Student: What are we starting from? The target is an anti-anti-sigma factor from Azoarcus: MSHPADTDQPDAEDRLRVALTGDVDIYAAETLKAQLLDQLLRTRVLELDLAEVSLIDTAGMQILVLLKRTAEREGRELRLSQHSATAAEAIQFLGLGPFFGDPLPIQPQWT

The binder is a nanobody, numbered sequentially along its chain: EVQLVESGGGQVETGGSLRLSCQASGSNFDAIVFAWFRQRPGKEREFVATILIDDDFTTYGSSVKGRFTISRDNAKSTVYLQMNSLKPEDTAVYYCYAFLGSKKSWGQGTQVTVSS

Folding the sequences together gives this model.
Amino acid sequence: MSHPADTDQPDAEDRLRVALTGDVDIYAAETLKAQLLDQLLRTRVLELDLAEVSLIDTAGMQILVLLKRTAEREGRELRLSQHSATAAEAIQFLGLGPFFGDPLPIQPQWT
Amino acid sequence: EVQLVESGGGQVETGGSLRLSCQASGSNFDAIVFAWFRQRPGKEREFVATILIDDDFTTYGSSVKGRFTISRDNAKSTVYLQMNSLKPEDTAVYYCYAFLGSKKSWGQGTQVTVSS
Repeated sequence: MSHPADTDQPDAEDRLRVALTGDVDIYAAETLKAQLLDQLLRTRVLELDLAEVSLIDTAGMQILVLLKRTAEREGRELRLSQHSATAAEAIQFLGLGPFFGDPLPIQPQWT
Repeated sequence: EVQLVESGGGQVETGGSLRLSCQASGSNFDAIVFAWFRQRPGKEREFVATILIDDDFTTYGSSVKGRFTISRDNAKSTVYLQMNSLKPEDTAVYYCYAFLGSKKSWGQGTQVTVSS
């Protein structure tokens, strides 16, 4: 018996857009992970604007992967957009472009 | 800093198999994201496979998916690339790559040659 009025959870928003700024790294990781997972689970579509990402390290990349896997498990959608050169390079270089499925706006600068 | 040493390259006939190893030295092996890249003759270096830190999440280049398997053994500080059903177009220098924190490290490469 599942009735929308019988849940103690509010309905998810249709779409939420969140900008990530600065260093998406191990120092920000616990706070950022908790925030973004909460936001993901409160919406059907979570869009992460990566334009202001200046650095992404292994902890940051793991958070993005976790969010995408969680979205798939929970029937929600994660979209990455507006990739900074640094964010696009990290995603493309590690072969994660097809996994995330979002257009990458620039070619890597590291070749 | 992470130092990477590849091994296991060599010559093999079409349809054969090889297993490459990449031994990492330094601290924090469990925190490293590993990848394999290759450089075919006359081509730019291209992505082959990635394995993440905390689970079995892996991803592959389209030309090797279904034939190659990346894995890691944290107790031996080693990452592997199992290459099956090898083709002449898999002939390349294969590089191990490590991403730890914001630091990126390359191995020296190991040659794989697949003969017709």

Tutor: All structures and binding verdicts here come from computation, not experiment. The nanobody's CDR2 lies against target Q62, V65 and R69, while CDR3 reaches target L55, D57 and T58. Framework residues F37, F47 and W106 help cover target F93, L94 and G95.

Student: The first round is D55Y+L100P. In CDR2, D55 forms a salt bridge with target R69; in CDR3, L100 only grazes target T58. Does this improve or worsen predicted binding?

Tutor: Neither; it looks neutral, so the starting design remains the parent. Y55 packs on target Q62 and L66 and makes a backbone hydrogen bond to R69, while P100 meets target D57. Binder I53 and F99 gain hydrogen bonds, but G101 loses its own to target T58. Gains and losses may cancel.

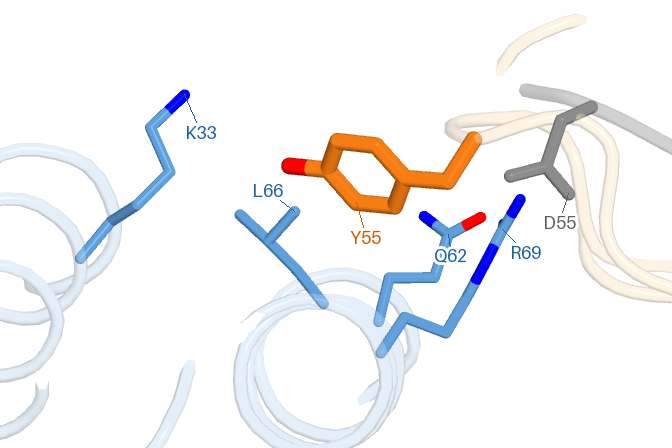
D55Y near target Q62, L66 and R69, with the old side chain gray, the new one orange and target residues blue. Dashes in these pictures mark polar contacts in a single prediction; the description keeps to bonds found in a majority of the models.

Student: Next is I53N+T59I, both in CDR2. I53 packs on target Q62, and T59 brushes target L94, G95 and L96. How would you classify the predicted effect?

Tutor: Neutral, and the parent stays. N53 trades packing for a hydrogen bond to Q62. I59 packs on L96, but binder F57 loses that contact, so this looks like an even exchange.

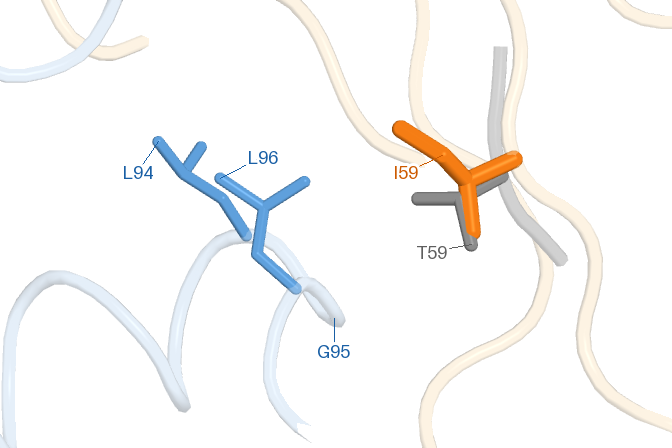
T59I beside target L94, G95 and L96.

Student: G101 in CDR3 hydrogen-bonds through its backbone to target T58. Is G101H a predicted upgrade or downgrade?

Tutor: A downgrade. H101 hardly reaches T58, and the hydrogen bonds disappear. Having no side chain, glycine probably allows a close approach or backbone shape that histidine cannot.

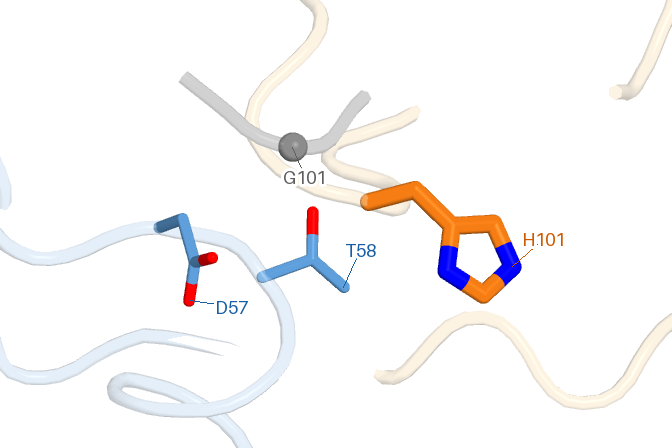
G101H near target D57 and T58.

Student: Binder F57, in CDR2, rests on target V65, R69, L96 and F99. What is F57Y expected to do to binding?

Tutor: Worsen it. The variant has no reliable modelled placement, so I cannot describe new contacts. Tyrosine adds only a hydroxyl, which may be costly to bury among these mostly hydrophobic neighbors.

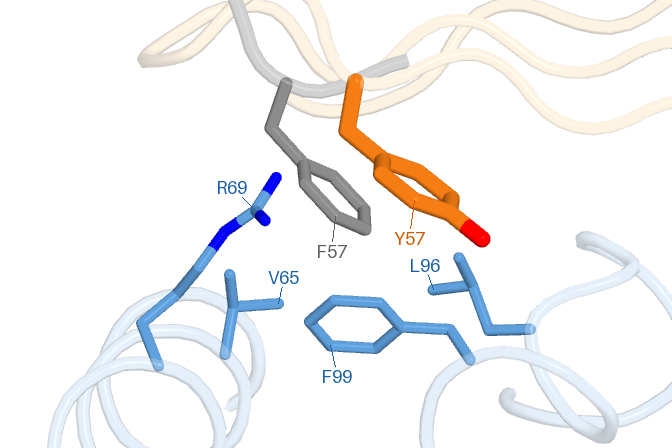
F57Y with target V65, R69, L96 and F99.

Student: L52 in CDR2 packs on target Q62 and V65, while L100 just skims T58. Is L52S+L100V computed to be enhancing, neutral or detrimental?

Tutor: Strongly detrimental, with no trustworthy pose. Small, polar serine could leave V65 uncovered, though I cannot separate its effect from that of L100V.

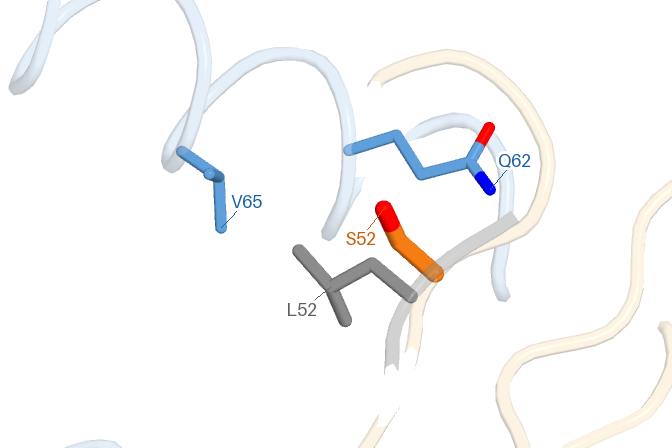
L52S beside target Q62 and V65.

Student: T50, also in CDR2, packs on target L94 and hydrogen-bonds to its backbone. With L52 still on Q62 and V65, is T50V+L52A a step up or down?

Tutor: A large predicted step down, and the binder's position is again uncertain. Valine keeps threonine's shape but lacks its hydroxyl, and alanine removes most of leucine's bulk. Either could matter, although both pairs that shorten L52 fare badly.

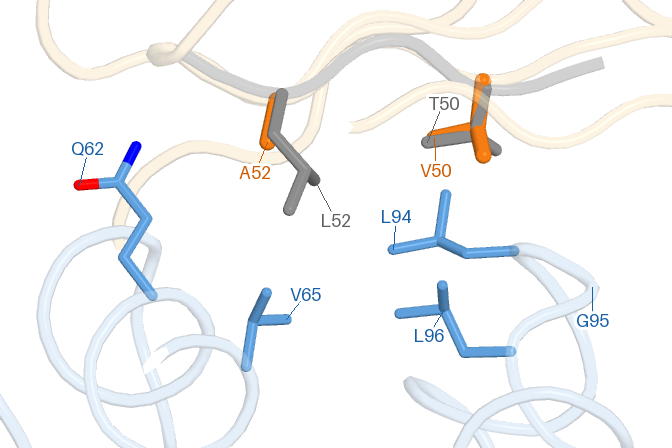
T50V+L52A with target Q62, V65, L94, G95 and L96.

Student: T50L+T59Y replaces the threonine bonded to target L94 and the one lightly touching L94 through L96. Does modelled binding improve or worsen?

Tutor: It worsens. L50 packs on target L96, and Y59 packs on target G95, L96 and F99, hydrogen-bonding to the last one's backbone. But the bond to L94 goes, as do binder V33's packing there and one of G101's bonds to T58. The new contacts apparently fail to compensate.

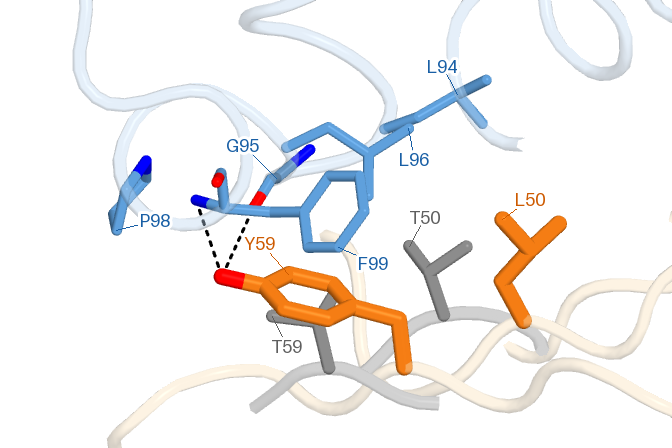
T50L+T59Y near target L94, G95, L96 and F99.

Student: In CDR3, binder F99 packs on target D57, T58 and L94, and G101 bonds to T58. How do the predictions classify F99I+G101R?

Tutor: Highly detrimental, without a dependable pose. Isoleucine gives up the broad aromatic face, and arginine puts a long, charged chain where there was none. Both are plausible causes, but this round cannot apportion blame.

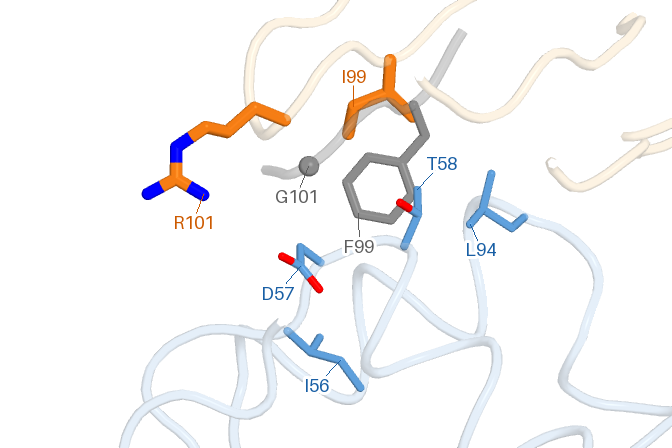
F99I+G101R with target I56, D57, T58 and L94.

Student: What about T50M alone, at the position that packs on and bonds to target L94? Upgrade or downgrade?

Tutor: A predicted downgrade. M50 packs on target L96 instead. Binder Y97 also loses L94, and G101 loses a bond to T58. With this position isolated, the inference is firmer: a small side chain that can hydrogen-bond suits this spot better than a long, greasy one.

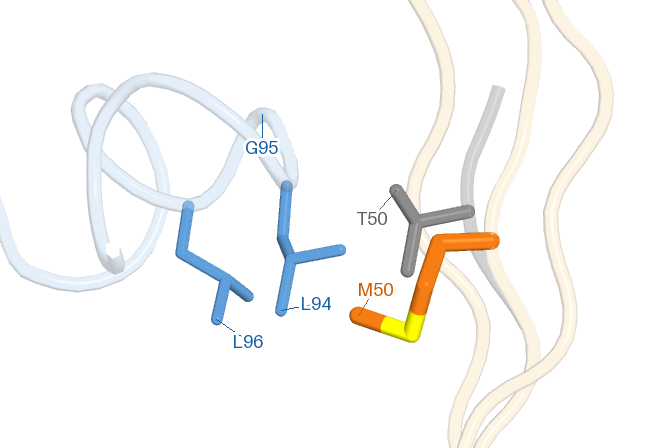
T50M beside target L94, G95 and L96.

Student: I53P changes the CDR2 residue packed against target Q62. Is binding expected to improve or worsen?

Tutor: Improve, and this becomes the parent. P53 still packs on Q62, while binder F57 loses target L96, so the contacts do not explain the gain. Proline's ring restricts the backbone and might hold the loop in a suitable shape.

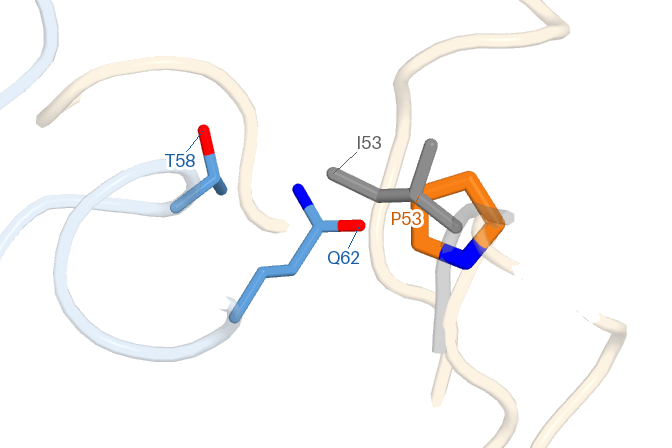
I53P near target T58 and Q62.

Student: On that parent, D55N alters the aspartate paired with target R69. Enhancing, neutral or detrimental?

Tutor: Predicted to be neutral, so D55 stays. Uncharged N55 makes only glancing contact with R69. Together with the tyrosine variant, this suggests the salt bridge contributes little, perhaps because water competes for both charges.

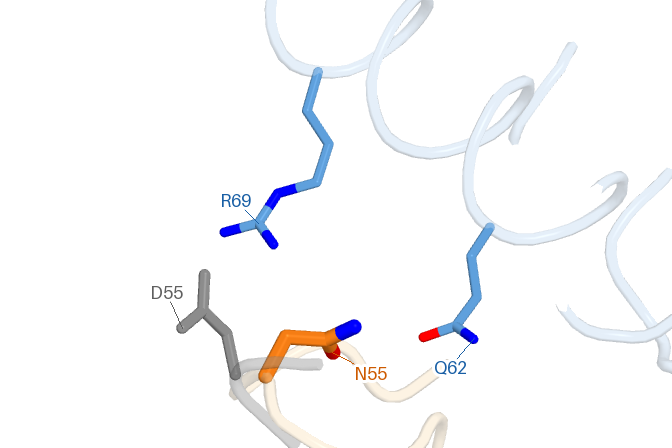
D55N with target Q62 and R69.

Student: Here T50 bonds to the backbone of target L94, and S102 in CDR3 only brushes target L55 and D57. Is T50Y+S102R an upgrade or a downgrade?

Tutor: A steep computed downgrade, with no credible pose. Tyrosine has a hydroxyl, but probably holds it too far out to substitute for threonine's. Arginine might seem suited to acidic D57, yet its own effect cannot be read from this pair.

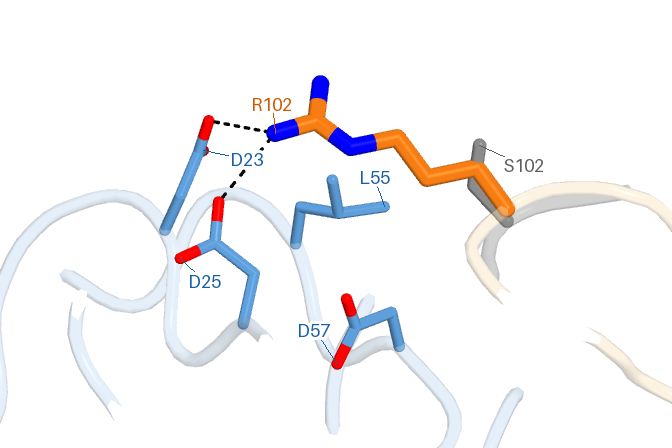
S102R near target D23, D25, L55 and D57.

Student: V33 in CDR1 packs on target T58 and L94, and D55 still pairs with R69. Does V33E+D55A help or hurt predicted binding?

Tutor: It hurts. E33 packs on target T58, M61 and L94, while A55 has no lasting contact. Binder F37, F57 and K104 gain packing, but W106 loses target F93 and D54 loses its backbone bond to Q62. Since the salt bridge seems dispensable, I suspect the charge placed beside M61 and L94, though neither replacement is isolated.

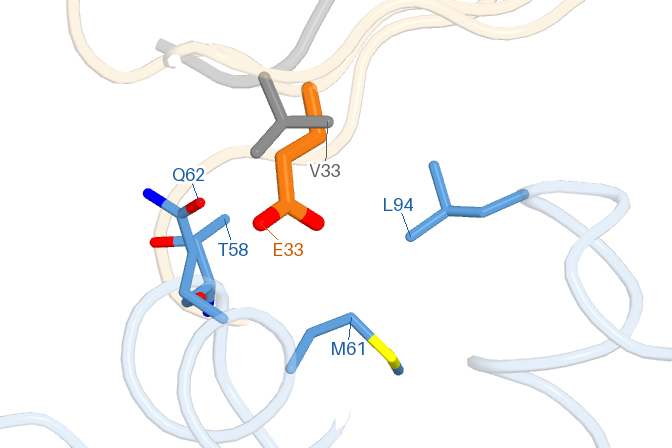
V33E among target T58, M61, Q62 and L94.

Student: G101S puts a small side chain on the glycine whose backbone bonds to target T58. How is that classified?

Tutor: Detrimental, by prediction. S101 only skims target I56, D57 and T58, and the hydrogen bonds vanish. Serine does what histidine does, suggesting that even a little bulk disturbs this backbone contact.

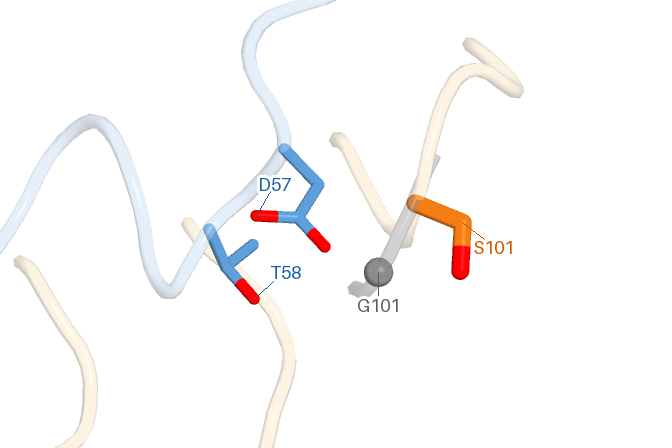
G101S beside target D57 and T58.

Student: And V33R, replacing the valine against target T58 and L94? Up or down?

Tutor: Far down in predicted binding, and the placement is too uncertain to read contacts from. Arginine is both long and charged. Taken with the glutamate variant, it suggests this largely nonpolar patch welcomes neither charge.

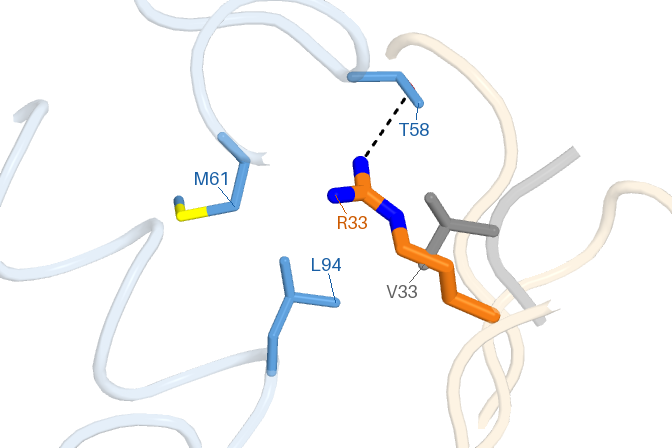
V33R with target T58, M61 and L94.

Student: Consider V33I+D54I. V33 sits on target T58 and L94, and D54 in CDR2 has a backbone hydrogen bond to target Q62. Does modelled binding improve or worsen?

Tutor: It improves, and both replacements join I53P in the new parent. I33 keeps valine's contacts and reaches target M61 without bringing a charge. I54 keeps the backbone bond and adds packing on Q62 and L66. Extra hydrophobic coverage is the likely reason, but the credit belongs to the pair.

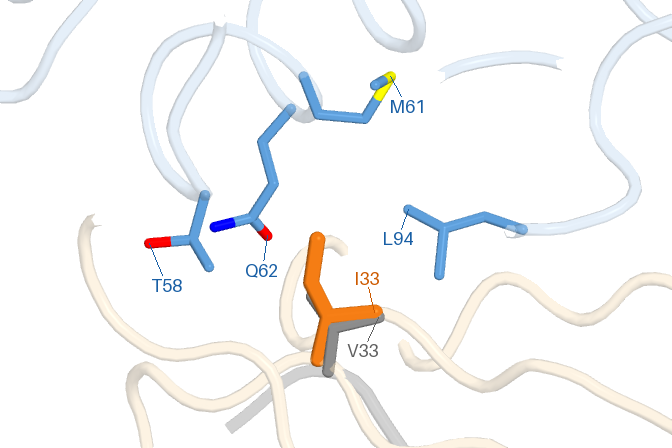
V33I among target T58, M61, Q62 and L94.

Student: In this parent, S102 packs on target L55. What is the predicted effect of S102G?

Tutor: Detrimental, so serine stays. G102 only grazes target D57 and T58, and neighboring G101 loses its backbone-to-backbone bond with T58. Binder F37 gains target W110 and K104 forms a salt bridge with target E89, evidently not enough. Consecutive glycines may leave the loop too loose.

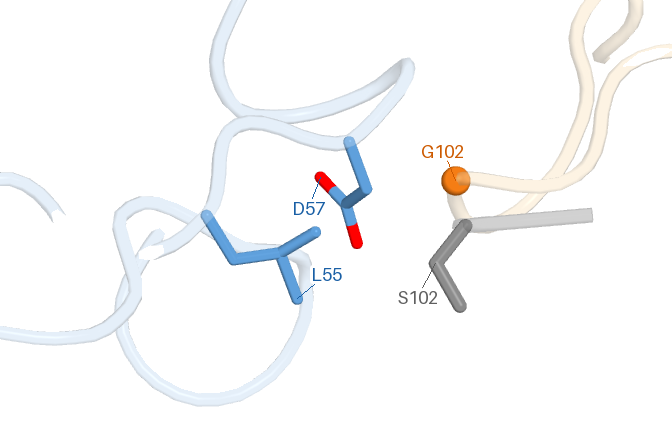
S102G near target L55 and D57.

Student: Which design comes out best overall?

Tutor: The one carrying V33I+I53P+D54I: EVQLVESGGGQVETGGSLRLSCQASGSNFDAIIFAWFRQRPGKEREFVATILPIDDFTTYGSSVKGRFTISRDNAKSTVYLQMNSLKPEDTAVYYCYAFLGSKKSWGQGTQVTVSS

It is predicted to bind far better than the starting design, though confidence in its interface is only moderate.

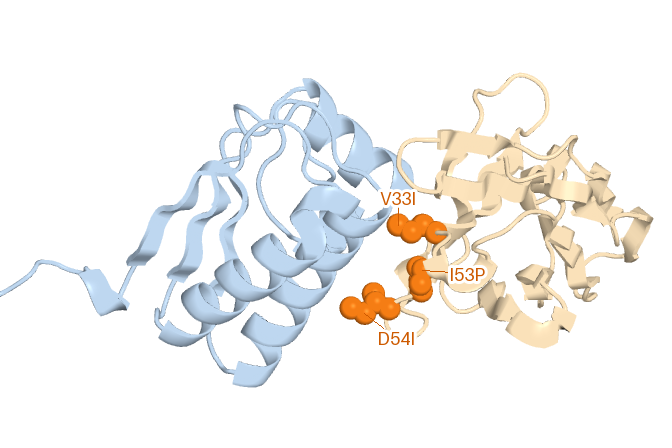
The final complex, with the target pale blue, the binder pale orange and side chains that differ from the start as orange spheres.

Student: So what does this target want from a binder?

Tutor: The predictions favor hydrophobic cover over its helical face, held by a few well-placed hydrogen bonds. Binder position 33 suits a branched nonpolar residue against target T58, M61 and L94. In CDR2, they favor L52 on target V65, proline at 53, isoleucine at 54 on target Q62 and L66, and phenylalanine at 57. Binder F99 covers target T58 and L94, while F37, Y97 and W106 cover target F93, although those three are never varied.

For hydrogen bonds, the models prefer a small threonine at 50, reaching target L94's backbone, and glycine at 101 against target T58, supported by S102. Binder position 55 is more forgiving. The things to avoid are charge at 33, bulk at 50, a hydroxyl on the ring at 57, any side chain at 101, glycine at 102 and, less certainly, a shorter residue at 52.